Engineer: The target is a bacterial DUF433 domain-containing protein.

Target sequence: MKLEDYFDFLSEDDIRIKGTRVGIETVLYDYIHRQRSPETIASTYPSLTLEQVYATILYYLHNKEAVSKYLSEWLEWGREVRKQQETDPSPLRQKLRKVKAEKTSQRRTA

Starting minibinder: GEEEKEELIAEMKDLLENGVHVSFAEIRSFYKRADEVYAEDEVSQDELEIILDTLEAFDQELKEFENQ

Predicted structure:
């Protein structure tokens, strides 16, 4: 069994843990930036086994440059999405802002 | 159309029940599909609340990813 067998490589920017909807970015953010143990990560995400978490970490350690690029591109996309939503919200986002404002201004119980 | 809206709402309810920890590629696709499906259509208040809850959960996940 090869290490790559733990994953579905759907595209260059979409690597998921096989049999789940979880991207490697979810596990690796917890490992690299939140410094969570593999055991804690596995207990956090019910769809993942400890073996899958370790396989994801090992894949990162074997492919640091490529995986770091994958992670940084998702980080950049998230920043771009947030900036766009603030400066030029879609029609749906405009509707949602009104709904949220109405819920916030709903009468207090008194 | 109506079928696409019903499918998207069902997906959102499922995600809210089972957690929103899906791949970021799936989140990106979801944002695009929601914007396209609801761009010009009237949307019920109940639908808007489900959409709001789902998109805010995704937004929060991306924000946490960004902020470390």
């Amino acid at each position: 069994m090869k290490l790559e067998d733990y994953f579905d490589f759907l595209s260059e920017d979409d690597i998921r843990i096989k049999g789940t909807r979880v991207g490697i970015e979810t596990v690796l953010y917890d490992y690299i930036h939140r410094q969570r143990s593999p055991e804690t990560i596995a207990s956090t995400y019910p769809s993942l086994t400890l073996e899958q978490v370790y396989a994801t970490i090992l894949y990162y350690l074997h492919n640091k440059e490529a995986v770091s690029k994958y992670l940084s591109e998702w980080l950049e996309w998230g920043r771009e999405v947030r900036k766009q939503q603030e400066t030029d919200p879609s029609p749906l986002r405009q509707k949602l802002r009104k709904v949220k404002a109405e819920k916030t201004s709903q009468r207090r119980t008194a | 159309g109506e079928e696409e809206k019903e499918e998207l709402i069902a997906e959102m309810k499922d995600l809210l029940e089972n957690g929103v920890h899906v791949s970021f590629a799936e989140i990106r696709s979801f944002y695009k599909r929601a914007d396209e499906v609801y761009a010009e259509d009237e949307v019920s208040q109940d639908e808007l609340e489900i959409i709001l809850d789902t998109l805010e959960a995704f937004d929060q996940e991306l924000k946490e990813f960004e902020n470390q």

Analyst: All structures and binding changes here are computed, not measured, and reflect how a structure prediction model judges each variant's interface.

Engineer: Would ordering F24R give me a better binder than the starting design?

Analyst: Yes, a better one is predicted, and it becomes the incumbent. The binder's Phe24, in helix 2, lies against the target's Glu25 and Trp74, with a backbone hydrogen bond to Glu25. Arginine keeps all that and also reaches the target's Tyr29. Its long, positively charged side chain plausibly suits a site that mixes aromatic rings with an acid.

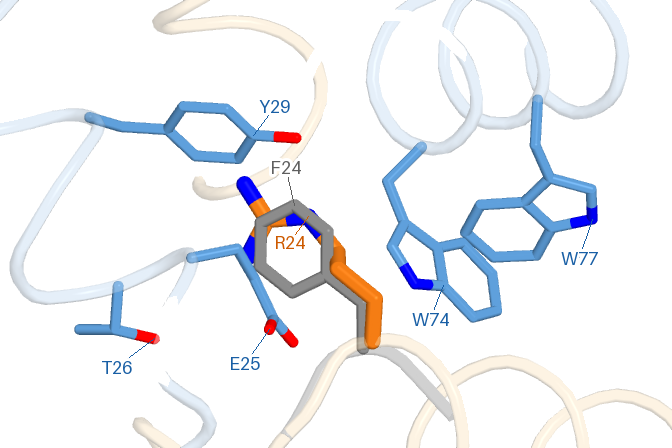
F24R beside the target's Glu25, Tyr29 and Trp74, with the old side chain gray, the new one orange and target residues blue. Throughout, dashed lines are the polar contacts of just the one model drawn; the text counts only contacts that most of the models share.

Engineer: Relative to the incumbent, is S23P tighter or looser?

Analyst: Far looser, by prediction, with no reliable pose. The binder's Ser23, in the loop before helix 2, hydrogen-bonds to the target's Asp14 and Arg16 and pairs backbone to backbone with Arg21. Proline has neither a hydroxyl nor a backbone NH, so it probably dismantles this anchor.

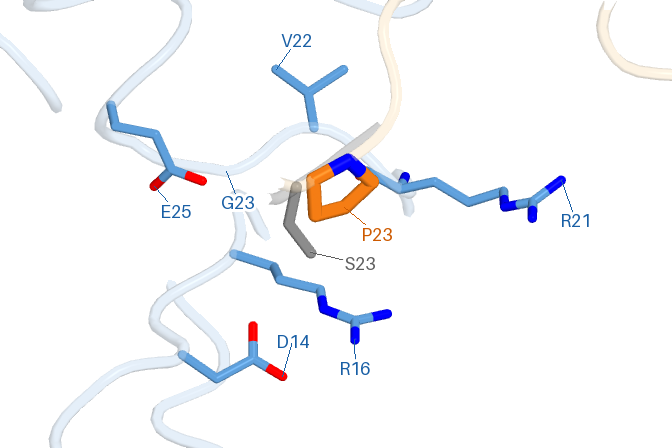
S23P laid onto the earlier design's pose, near the target's Asp14, Arg16 and Arg21.

Engineer: Which bin does L55F go in: stronger, weaker or no change?

Analyst: Stronger in the model, so the incumbent is now F24R/L55F. The binder's Leu55, in helix 3, rests on the target's Arg93. Phenylalanine keeps that contact and extends to Leu96, which the binder's Leu48 lets go. The broader ring likely covers this greasy stretch of target helix better.

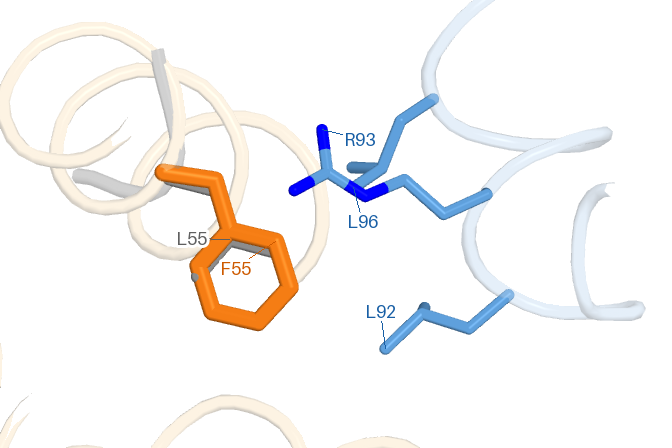
L55F with the target's Leu92, Arg93 and Leu96.

Engineer: Does E64K affect binding?

Analyst: It doesn't appear to in the prediction, so the incumbent stays. The binder's Glu64, late in helix 3, forms a salt bridge with the target's Arg34. Lysine still leans on that arginine but puts like charges together. The tolerated reversal suggests this bridge contributes little.

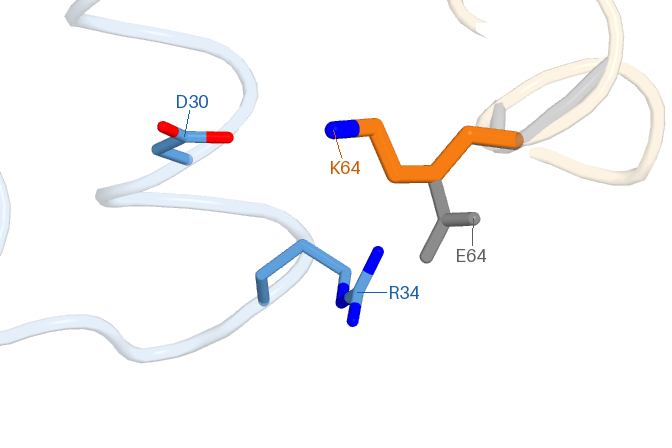
E64K near the target's Asp30 and Arg34.

Engineer: Rank A34F against the incumbent. Which binds more strongly?

Analyst: The incumbent, by a large predicted margin. The binder's Ala34, in helix 2, only grazes the target's Leu92, whereas phenylalanine presses against it. Added hydrophobic contact would ordinarily help, so the local contacts don't explain the drop. Perhaps the ring crowds the binder's helices.

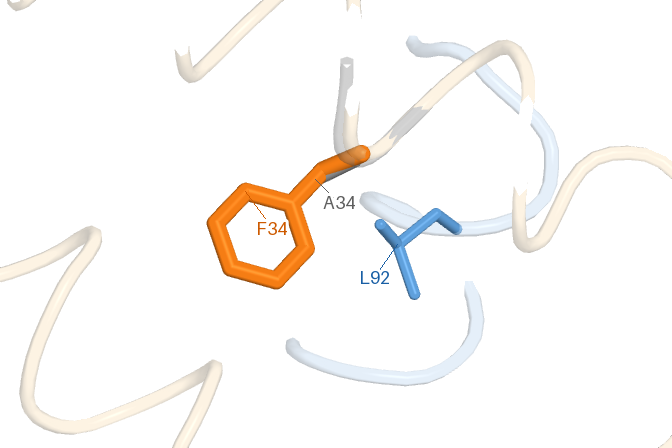
A34F next to the target's Leu92.

Engineer: Would H21L be a better binder to order?

Analyst: No, an equivalent one is expected, and it isn't adopted. The binder's loop residue His21 sits against the target's Tyr45. Leucine does too and adds Val22, while the binder's Ser23 loses its hydrogen bond to the target's Asp14. Either side chain seems adequate cover for the tyrosine.

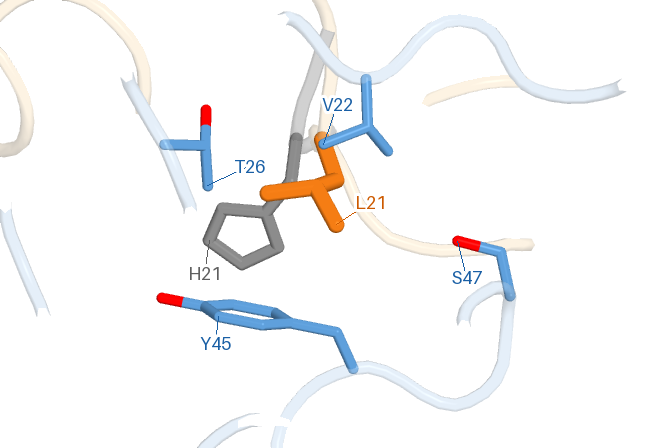
H21L with the target's Val22 and Tyr45.

Engineer: Is A39T tighter or looser than the incumbent?

Analyst: Neither; predicted affinity matches, so alanine stays. The binder's Ala39, in the loop after helix 2, just brushes the target's Pro91, and threonine makes no lasting contact. The position looks peripheral.

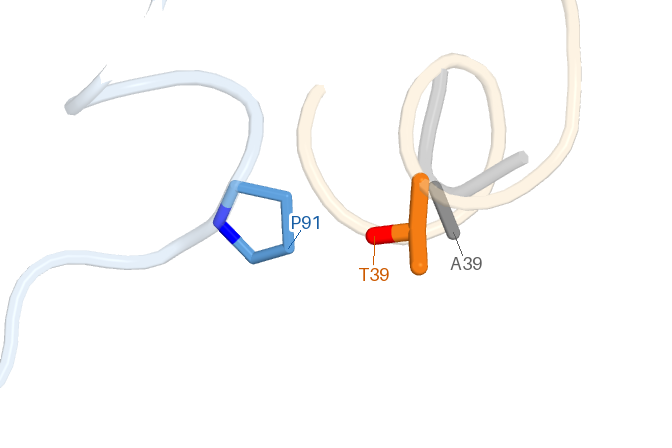
A39T near the target's Pro91.

Engineer: Sort R28Y for me: stronger, weaker or unchanged?

Analyst: Much weaker, as modelled. The binder's Arg28, in helix 2, lies along the target's Trp74 and Trp77 and forms a salt bridge with Asp13. Tyrosine keeps the tryptophans and gains Val81 but loses the bridge. The cause could be the missing charge or a rigid ring fitting poorly there.

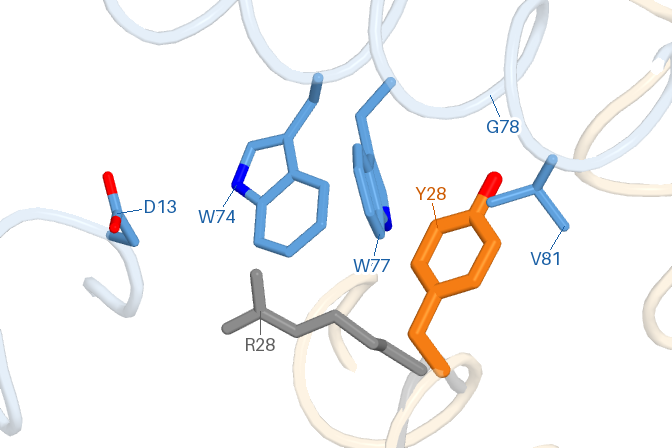
R28Y among the target's Asp13, Trp74, Trp77 and Val81.

Engineer: Tell me whether E64Y changes binding.

Analyst: It seems to: predicted binding weakens. Tyrosine stays against the target's Arg34, trading the salt bridge for a backbone hydrogen bond. Lysine also lacks that bridge at no apparent cost, so bulk is the likelier problem. The binder's neighboring Phe65 loses touch with the target's His33, which fits that reading.

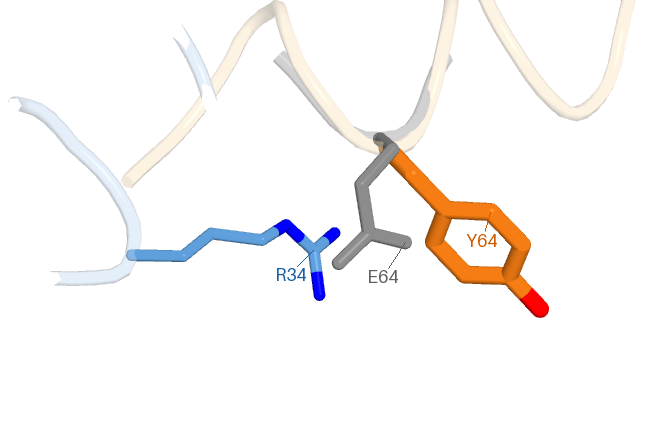
E64Y beside the target's Arg34.

Engineer: Which ranks higher, F65R or the incumbent?

Analyst: The incumbent is predicted to bind far more strongly. The binder's Phe65, at the end of helix 3, nestles against the target's Tyr29, His33 and Arg34. Arginine keeps Tyr29 and picks up Thr26 but leaves the others, and the binder's Arg24 slips off Tyr29. A neutral ring probably suits this patch better than another positive charge near Arg34.

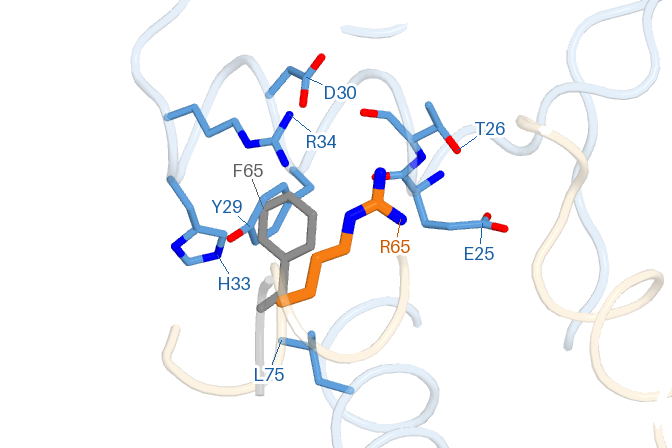
F65R with the target's Thr26, Tyr29, His33 and Arg34.

Engineer: If I order I27V, do I get a better binder?

Analyst: No, the prediction is about level, so isoleucine stays. The binder's Ile27, in helix 2, contacts the target's Trp77, which the shorter valine hardly reaches. That contact seems dispensable, perhaps because other binder residues also cover the ring.

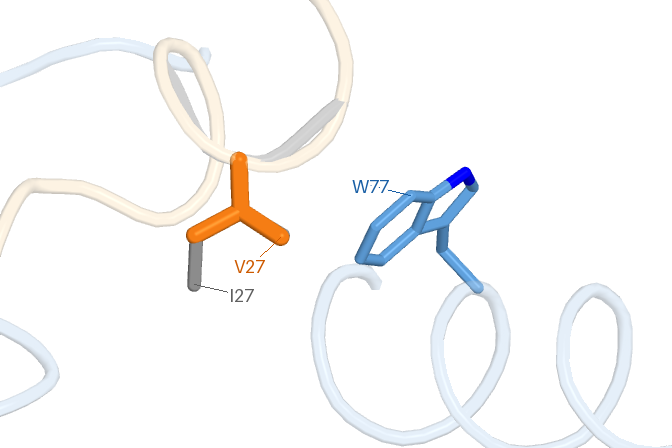
I27V next to the target's Trp77.

Engineer: Does R28K bind tighter or looser?

Analyst: Neither, computationally, and the incumbent stands. Lysine still runs along the target's Trp74 and Trp77 but lacks the Asp13 salt bridge. Losing that bridge alone therefore can't readily explain the tyrosine result. What appears to matter is a flexible, positive side chain beside the tryptophans, as favors cation–π interactions.

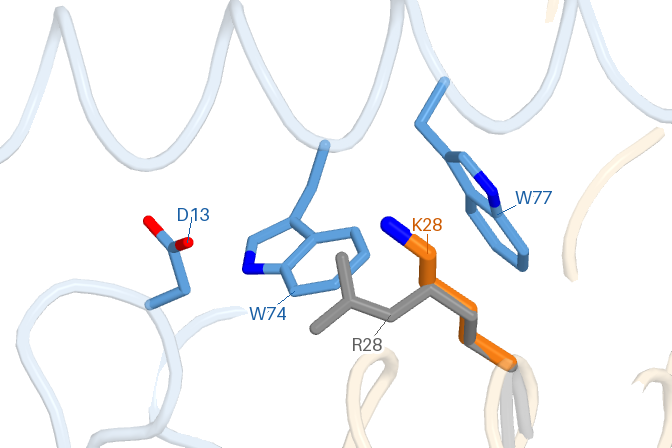
R28K with the target's Asp13, Trp74 and Trp77.

Engineer: Where does A25W fall: stronger, weaker or no change?

Analyst: Weaker, and the predicted loss is large. The binder's Ala25, early in helix 2, tucks against the target's Asp14 and Trp74. Tryptophan leaves Trp74, lies on Asp13 and Asp14, and hydrogen-bonds to the Asp13 backbone. The binder's Ser23 and Arg28 lose their links to those aspartates, and its Arg24 loses the target's Tyr29. The space seems too small for the ring.

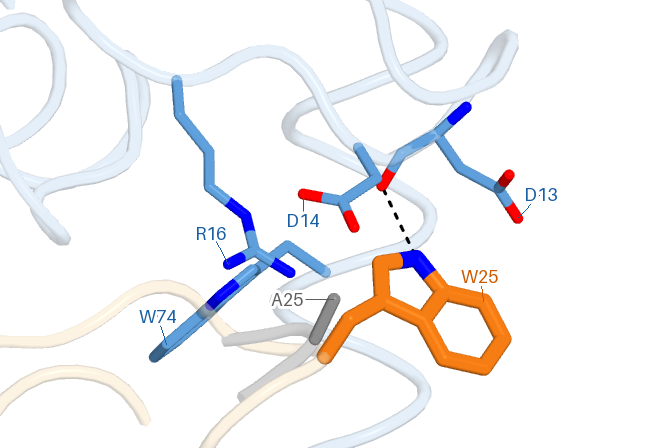
A25W among the target's Asp13, Asp14 and Trp74.

Engineer: Does E26H have any effect on binding?

Analyst: Apparently so: modelled binding weakens. The binder's Glu26, in helix 2, forms salt bridges with the target's Arg16 and Arg21. Histidine, mostly neutral, loses them and only skims Arg16. These arginines likely need an acidic partner.

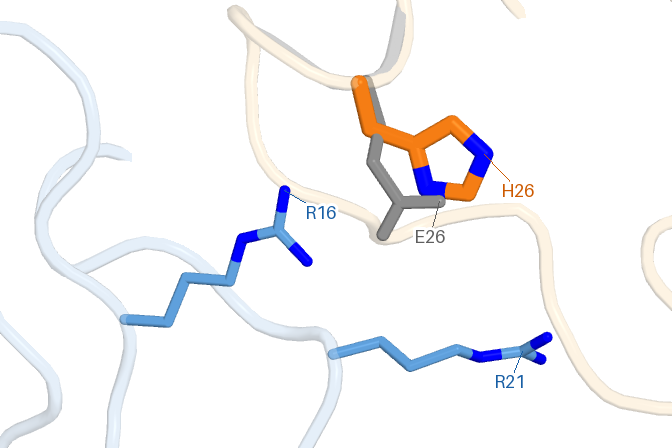
E26H facing the target's Arg16 and Arg21.

Engineer: How does R24F rank against the incumbent?

Analyst: The incumbent binds more strongly in the prediction. This mutation restores the binder's original phenylalanine while keeping Phe55. Contacts with the target's Glu25 and Trp74 remain, but the one with Tyr29 goes. Arginine's advantage thus holds with either leucine or phenylalanine at binder position 55.

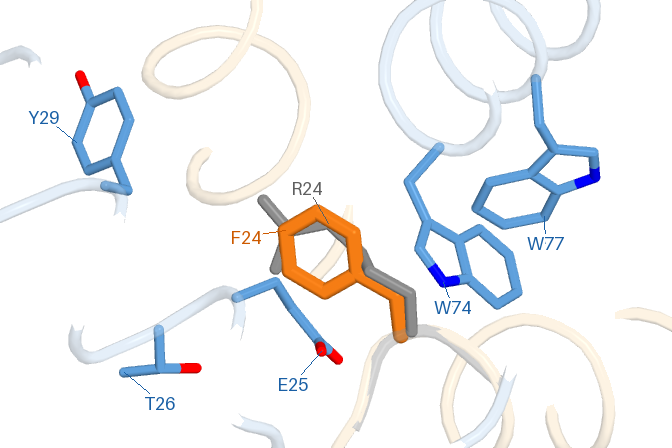
R24F beside the target's Glu25, Tyr29 and Trp74.

Engineer: Would ordering D59F improve on what I have?

Analyst: No, a far worse binder is predicted. The binder's Asp59, in helix 3, forms a salt bridge with the target's Arg93. Phenylalanine gives that up and settles against Arg82. Distant contacts also go, including the binder's Arg24 with the target's Tyr29. An acid probably suits these basic surroundings, though the ring's bulk may share the blame.

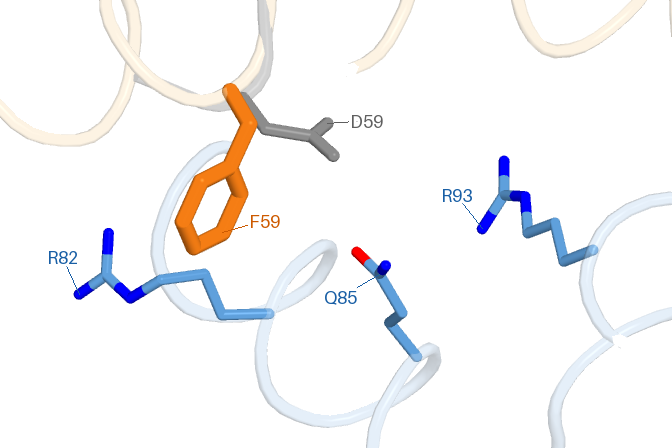
D59F near the target's Arg82 and Arg93.

Engineer: Which design is best overall?

Analyst: F24R/L55F, which is predicted to bind far better than the start, with a confidently modelled interface.

Final sequence: GEEEKEELIAEMKDLLENGVHVSRAEIRSFYKRADEVYAEDEVSQDELEIILDTFEAFDQELKEFENQ

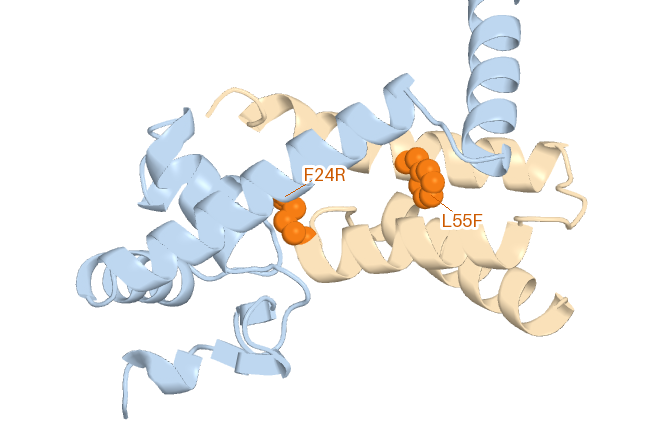
The final complex, with the target pale blue, the binder pale orange and the side chains that differ from the start as orange spheres.

Engineer: What does this target want from a binder?

Analyst: The predictions favor an anchor around the start of the binder's helix 2. That means serine at 23 bonding to the target's Arg16 and Arg21, arginine at 24 reaching Tyr29, a small residue at 25, and an acid at 26 facing Arg16 and Arg21. Position 28 takes arginine or lysine along the target's Trp74 and Trp77.

On helix 3, they favor phenylalanine at 55 over the target's Arg93 and Leu96, aspartate at 59 for Arg93, and phenylalanine at 65 against Tyr29, His33 and Arg34.

Binder positions 21, 27 and 39 tolerate the modest swaps tried, and 64 accepts lysine. The predictions argue against proline at 23, histidine at 26, arginine at 65, and the bulky aromatics tried at 25, 28, 34, 59 and 64, even where they add new contacts.